The starting design is a nanobody with no reliably predicted position on its target, an HPt domain-containing protein from Simiduia. Every structure and binding outcome here is computed, not measured.

Target: MARLDQDTINMLKDVMEDEFVALLDTFFEDSVGRIEELEAALAGQDPEAFRRAAHSFKGSAGNLAAQDLAGLCLKAENMGQGKDLTAATELIAEIRTEYDALVPLLNQHR

Starting binder: EVQLVESGGGLVKPGGSLRLSCAASGFSFSVATMAWFRQAPGKEREFVSAISFAGSTLYADSVKGRFTISRDNAKNSLYLQMNSLRAEDTAVYYCARSFSLLLSDIEEDYDYWGQGTLVTVSS

Here is the predicted structure of the unmutated complex.
Amino acid sequence: MARLDQDTINMLKDVMEDEFVALLDTFFEDSVGRIEELEAALAGQDPEAFRRAAHSFKGSAGNLAAQDLAGLCLKAENMGQGKDLTAATELIAEIRTEYDALVPLLNQHR
Amino acid sequence: EVQLVESGGGLVKPGGSLRLSCAASGFSFSVATMAWFRQAPGKEREFVSAISFAGSTLYADSVKGRFTISRDNAKNSLYLQMNSLRAEDTAVYYCARSFSLLLSDIEEDYDYWGQGTLVTVSS
Repeated sequence: MARLDQDTINMLKDVMEDEFVALLDTFFEDSVGRIEELEAALAGQDPEAFRRAAHSFKGSAGNLAAQDLAGLCLKAENMGQGKDLTAATELIAEIRTEYDALVPLLNQHR
Repeated sequence: EVQLVESGGGLVKPGGSLRLSCAASGFSFSVATMAWFRQAPGKEREFVSAISFAGSTLYADSVKGRFTISRDNAKNSLYLQMNSLRAEDTAVYYCARSFSLLLSDIEEDYDYWGQGTLVTVSS
């Protein structure tokens, strides 16, 4: 899967026009919060909070056709649903790495 | 700061009508999927209706044909026109914003909520 589906992004830009920049800003702000929520849920050993944060992040990533990020968030959601956060530290690091790689790619569409 | 402020609740007789409003601020309303939920005394909060950024709508079966969701992006406002009200519609009605662009009837897909407006349907 591509890190970012460019055809879907271009279609979304056409539909949203001037509001696409606002969608990007919303995504960036929400994403920082979601990563923080994942970290807090792990620190608190709270799989349900981990699942909810991952679920929300998966939805936000899907809005922008960020398929690789959405896939990592699905793994995190499944980890929280399974109530086993053993690998959560490594998965959060993968999510952060993927998010950081997306930021410049998304900003090219401004 | 995201704020959702509901208004328009009140006391109405069975068969009557009310129009609820939700004033939104602190986010780009035009790109958000929005919904109404309601909570009757002693019950779980339940889905009423949602509208996508593109204007597509979804309704709970219990309100189809009686309620109409709409939005006015120029006024950053969400509306619920409620007709043919029944005692069973008595509840606190909540406005909610989704983190997803897709329509959803699942409460956990909504991350910001108003404080609610009370609708009482009584003889």

Residues are numbered sequentially along each chain. Each step edits the parent, the best binder so far, and edits carry forward only if they improve on it.

Problem: Suppose F99S/L101Y were present. Would binding be poorer?

Solution: Yes, it is predicted to be poorer. The binder's CDR3 loop loses an aromatic ring at 99 and gains one at 101. Neither version docks convincingly, so contacts cannot explain the decline.

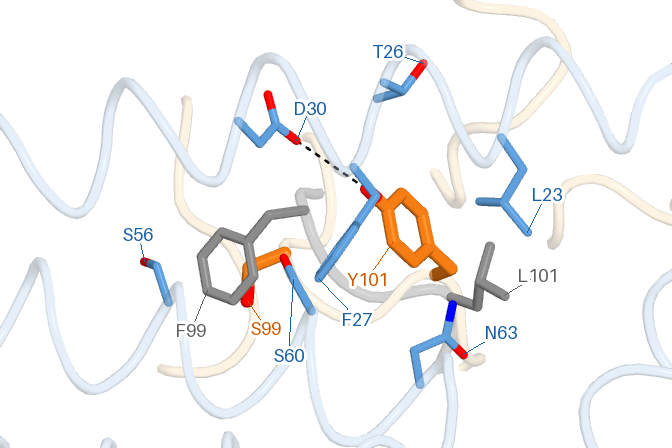
F99S/L101Y near target Leu23, Thr26 and Asn63, with old side chains gray, new ones orange and target residues blue. Dashes in these pictures mark polar contacts in a single prediction; the description keeps to bonds found in a majority of the models.

Problem: Does V31F render the binder less effective?

Solution: Yes, less effective in the prediction. A compact CDR1 side chain becomes a bulky ring, but the binder's placement stays uncertain, and so does the cause.

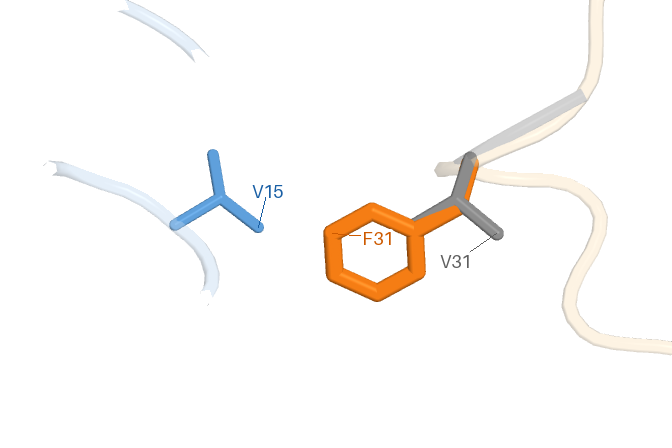
V31F near target Val15, with the old binder laid onto the new pose.

Problem: May I ask whether L101T is bad news for binding?

Solution: Yes, predicted binding falls. Threonine offers less hydrophobic surface than leucine, though there is no dependable interface against which to judge that loss.

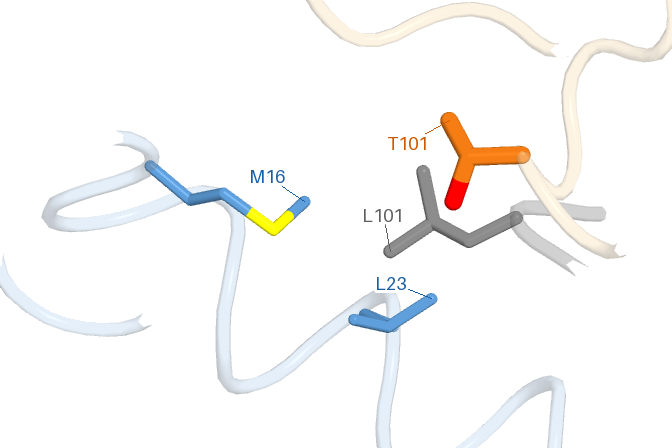
L101T near target Met16 and Leu23, with the old binder superimposed.

Problem: If you tried S30K/F99L, what would you anticipate?

Solution: A predicted improvement, making this the parent. The binder now settles into a defined position. Its Lys30, in CDR1, forms a salt bridge with target Glu19, while its Leu99 rests against target Thr26 and Asp30 and hydrogen-bonds through its backbone to Asn63. Charge pairing and a better fit may both help, but their effects are not separated.

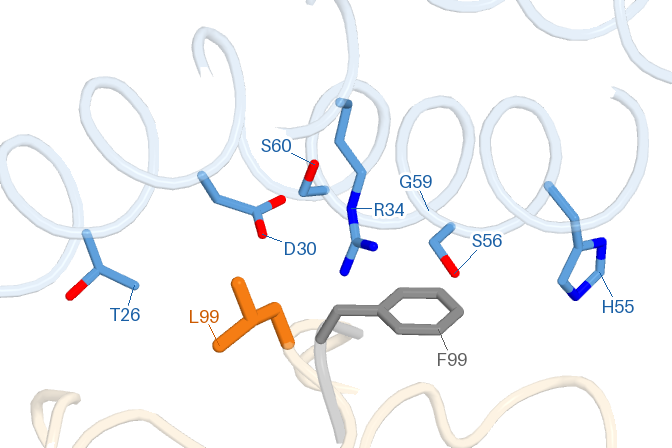
F99L among target Thr26, Asp30, His55 and Ser56.

Problem: Suppose D111W were present. Would this be a poorer binder?

Solution: Yes, a poorer one as modelled. The parent's Asp111, in CDR3, pairs with target Arg34 despite lying near the like-charged Asp30. Tryptophan removes the charge and placement becomes uncertain, suggesting that the attraction outweighs the repulsion.

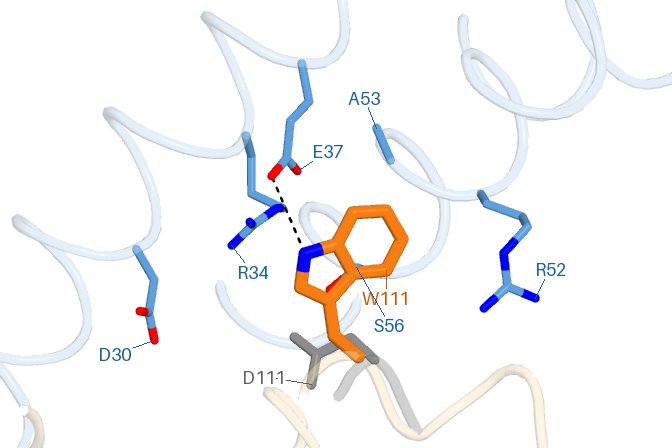
D111W near target Asp30, Arg34 and Glu37.

Problem: Does E108Y/D111S make the binder less effective?

Solution: Yes, far less, by prediction. The binder's CDR3 acids Glu108 and Asp111 form salt bridges with target Arg51 and Arg34 respectively. Neutral replacements cannot do so, which may be why the variant has no clear docking position.

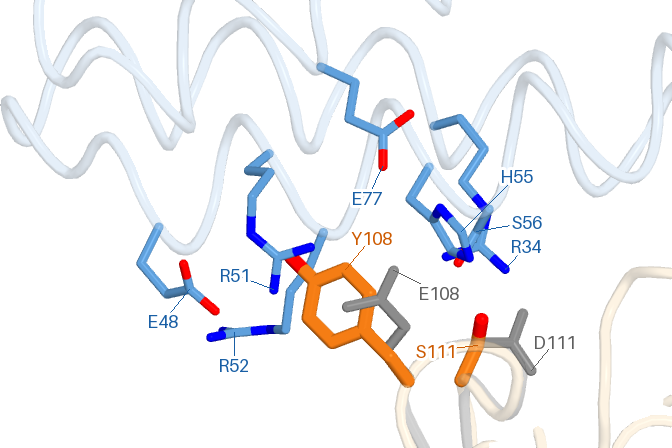
E108Y/D111S overlaid on the parent's pose near target Arg34 and Arg51.

Problem: Is L101F/D111K bad news for binding?

Solution: Yes, very bad news in the prediction, with no trustworthy pose. Binder Leu101 nestles against target Met16, Leu23 and Asn63, where a rigid ring may fit poorly. Lysine at 111 would also bring positive charge toward target Arg34. Either edit could be responsible.

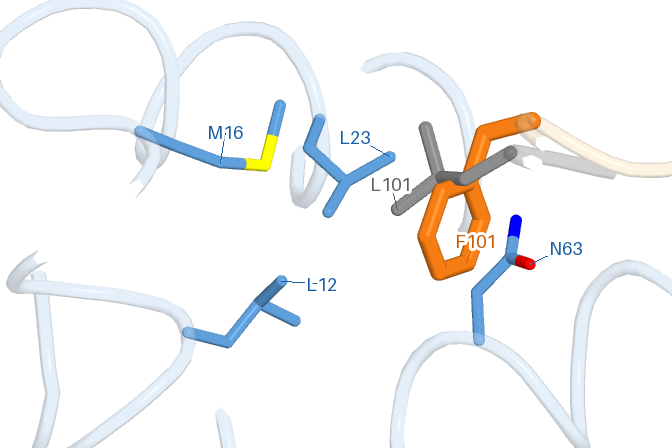
L101F overlaid on the parent's pose near target Met16, Leu23 and Asn63.

Problem: What would you expect from S100L/D111W?

Solution: A computed decline, with the placement unresolved. Binder Ser100 only grazes target Asn63, whereas Asp111 supplies the bridge to target Arg34. D111W is already unfavorable alone, and leucine at 100 does not rescue it.

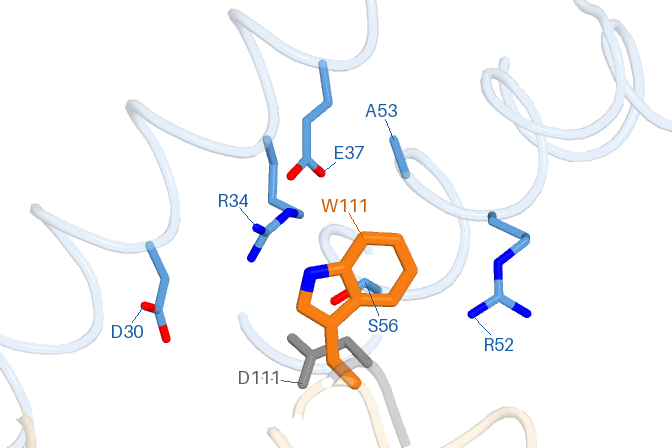
D111W among target Asp30, Arg34 and Arg52.

Problem: Suppose S100G/D109S were present. Would binding suffer?

Solution: Yes, predicted binding is far poorer and the pose doubtful. Binder Asp109 hydrogen-bonds to target His55. Serine may be too short to replace it, and glycine may loosen CDR3, but neither edit is tested alone.

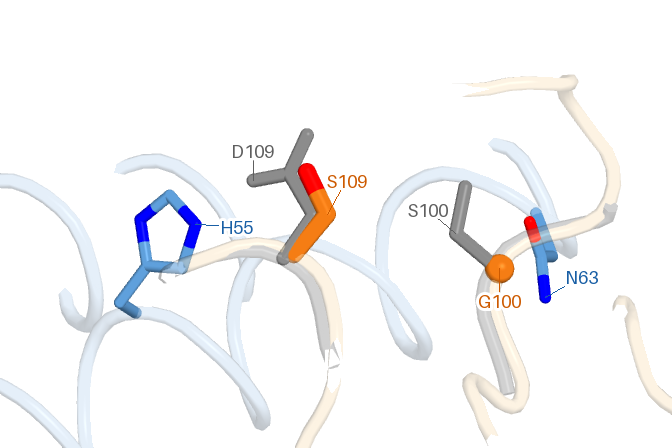
S100G/D109S overlaid on the parent's pose near target His55 and Asn63.

Problem: Does L101S/D109Y render the binder less effective?

Solution: Yes, much less effective as modelled, with no settled placement. Serine removes the binder's hydrophobic bulk beside target Met16 and Leu23, while tyrosine replaces the acid that bonds to target His55. Both losses plausibly matter.

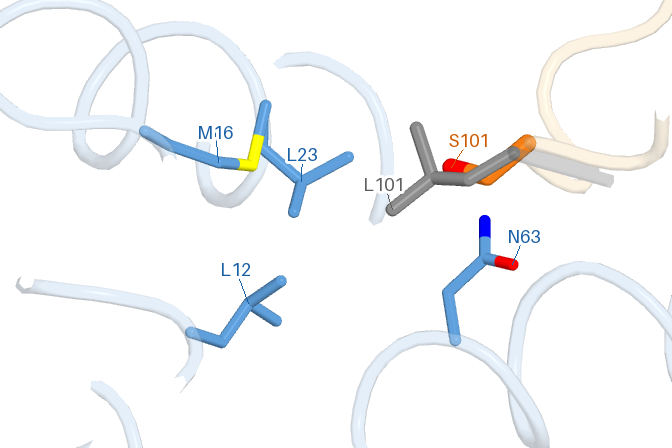
L101S overlaid on the parent's pose near target Met16 and Leu23.

Problem: May I ask whether L99M is bad news?

Solution: Yes, predicted binding drops sharply and the pose becomes unreliable. Methionine is hydrophobic too, but longer and more flexible, so the fit against target Thr26 and Asp30 may depend on leucine's branched shape.

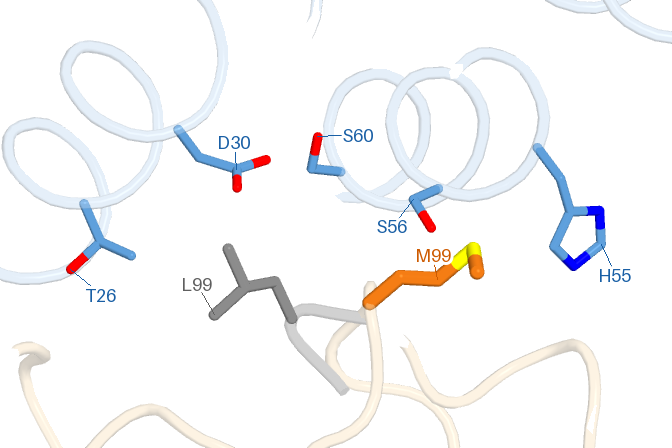
L99M overlaid on the parent's pose near target Thr26 and Asp30.

Problem: If you tried L101S alone, what would you anticipate?

Solution: A steep predicted decline, without a convincing pose. Serine could in principle keep the backbone hydrogen bond from binder Leu101 to target Asn63, so the likelier loss is side-chain packing against target Met16 and Leu23.

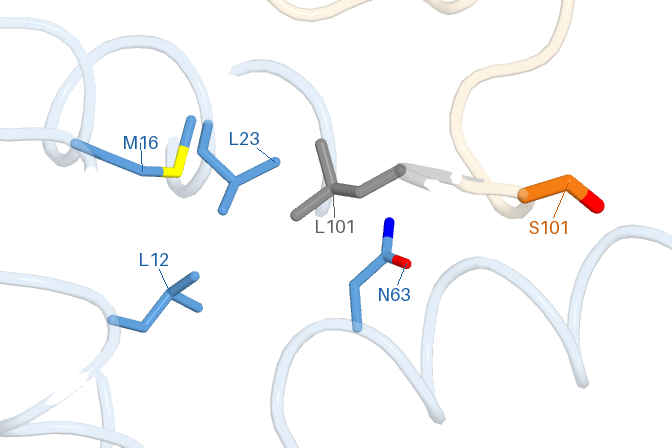
L101S overlaid on the parent's pose near target Leu12, Met16, Leu23 and Asn63.

Problem: Suppose E108D were present. Would this be a poorer binder?

Solution: No, it is predicted to be better, and becomes the parent. Binder Glu108 pairs with target Arg51 and leans on His55. The shorter aspartate gives up that packing but bridges to target Arg52 as well as Arg51, while staying near the like-charged Glu77. Better placement of the same charge probably explains the gain.

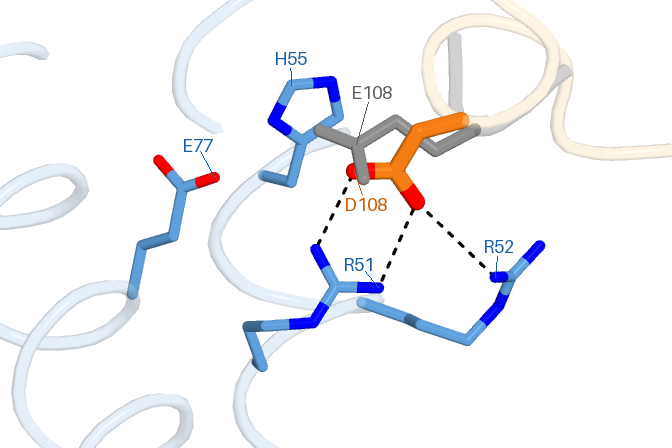
E108D among target Arg51, Arg52, His55 and Glu77.

Problem: Does V31T/L101Y make the binder less effective?

Solution: Yes, far less in the prediction, and its position is unclear. Binder Val31 touches target Met16, Ala22, Leu23 and Thr26, and binder Leu101 also meets Leu23. Both edits bring hydroxyl groups to this largely nonpolar patch, and tyrosine adds bulk, so either may disrupt it.

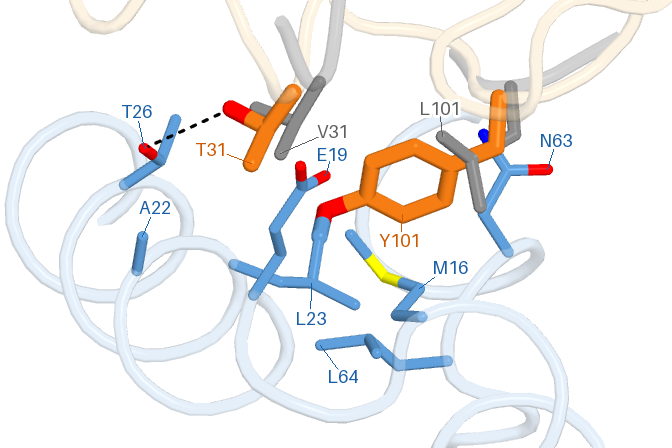
V31T/L101Y near target Met16, Ala22, Leu23 and Asn63.

Problem: Is F53W bad news for binding?

Solution: No, it is very good news for predicted binding, and is carried forward. In the binder's CDR2, Phe53 contacts target Met16, while the larger Trp53 also reaches target Val15. Binder Leu101 regains contact with Met16 too. Fuller burial of this hydrophobic surface is the likely benefit.

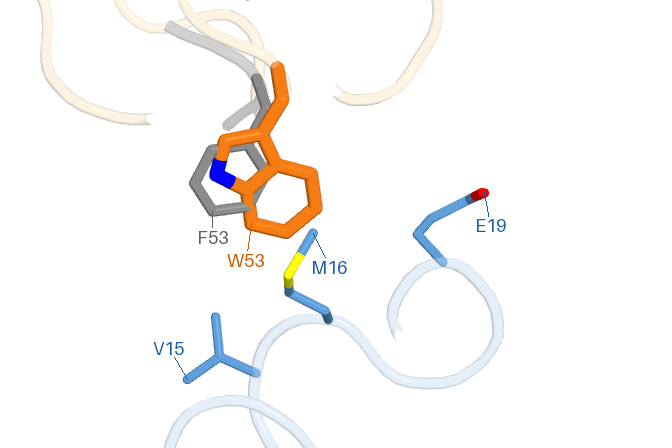
F53W beside target Val15, Met16 and Glu19.

Problem: What would you expect from W53L?

Solution: A large computed decline, leaving no dependable pose. Leucine is probably too small to span target Val15 and Met16 as tryptophan's broad ring system does.

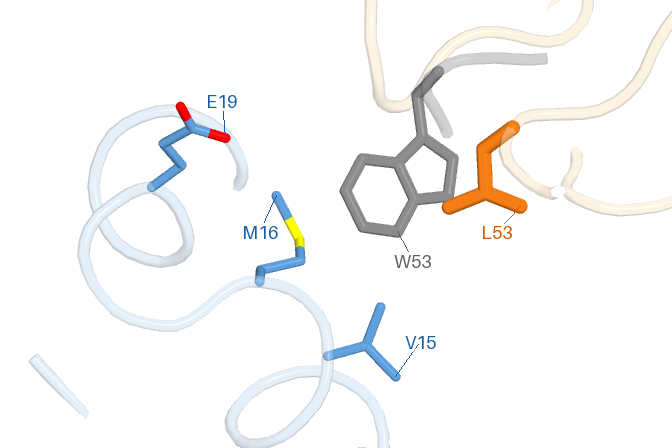
W53L beside target Val15, Met16 and Glu19.

Problem: Suppose K30R/L99F were present. Would binding be poorer?

Solution: Yes, far poorer as modelled. Binder Arg30 keeps the salt bridge to target Glu19. Binder Phe99 retains the backbone bond to target Asn63 but shifts from Thr26 and Asp30 to His55, Ser56 and Gly59.

Elsewhere, binder Val31 trades target Leu23 and Thr26 for Met16 and Glu19, and binder Leu101 loses Met16. A new salt bridge from binder Arg97 to target Asp30 does not compensate. The ring may be displacing the loops, though the edits are not separated.

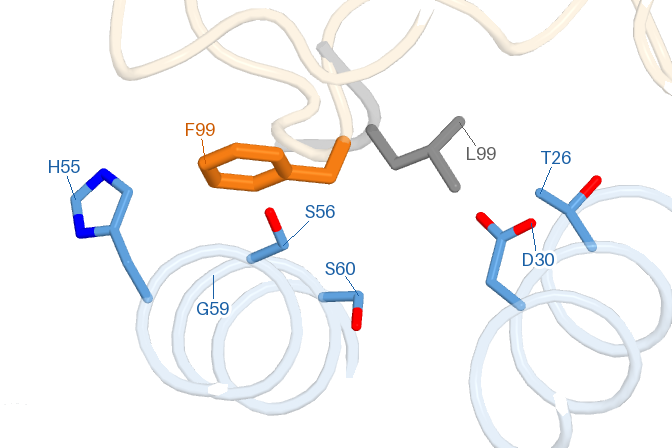
L99F among target Thr26, Asp30, His55, Ser56 and Gly59.

Problem: Does L99H render the binder less effective?

Solution: Yes, predicted binding is much weaker and the docking uncertain. A flat, polar ring seems a poor substitute for leucine against target Thr26 and Asp30, consistent with a site that is selective about shape.

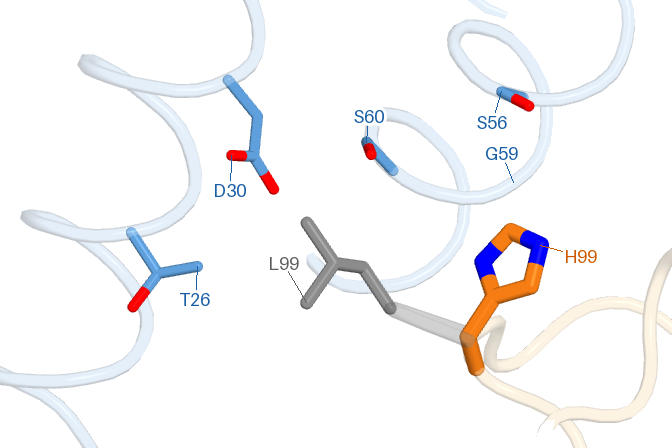
L99H near target Thr26, Asp30 and Ser56.

The best design overall carries S30K/F53W/F99L/E108D. It has a confidently modelled interface and is predicted to bind far better than the start.

Final binder: EVQLVESGGGLVKPGGSLRLSCAASGFSFKVATMAWFRQAPGKEREFVSAISWAGSTLYADSVKGRFTISRDNAKNSLYLQMNSLRAEDTAVYYCARSLSLLLSDIEDDYDYWGQGTLVTVSS

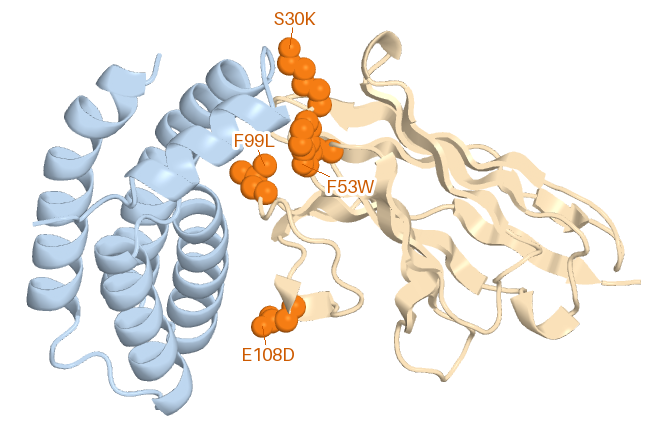
The final complex, with the target pale blue, the binder pale orange and side chains that differ from the start as orange spheres.

For this target, the predictions favor closely fitted hydrophobic side chains against its helices. Binder Trp53 covers target Val15 and Met16, and binder Val31 sits against target Ala22, Leu23 and Thr26. Leucine suits binder positions 99 and 101, the first meeting target Thr26 and Asp30 and the second Met16 and Leu23, with both backbones bonded to target Asn63.

Around this core, they favor complementary polar partners: binder Lys30 for target Glu19, and binder aspartates at 108, 109 and 111 for target Arg51, His55 and Arg34 respectively. The support for positions 30 and 109 comes only from paired edits.

The predictions argue against removing those acids, shrinking the side chain at 53, or replacing either leucine with an aromatic or polar residue. At 99, even methionine is strongly disfavored.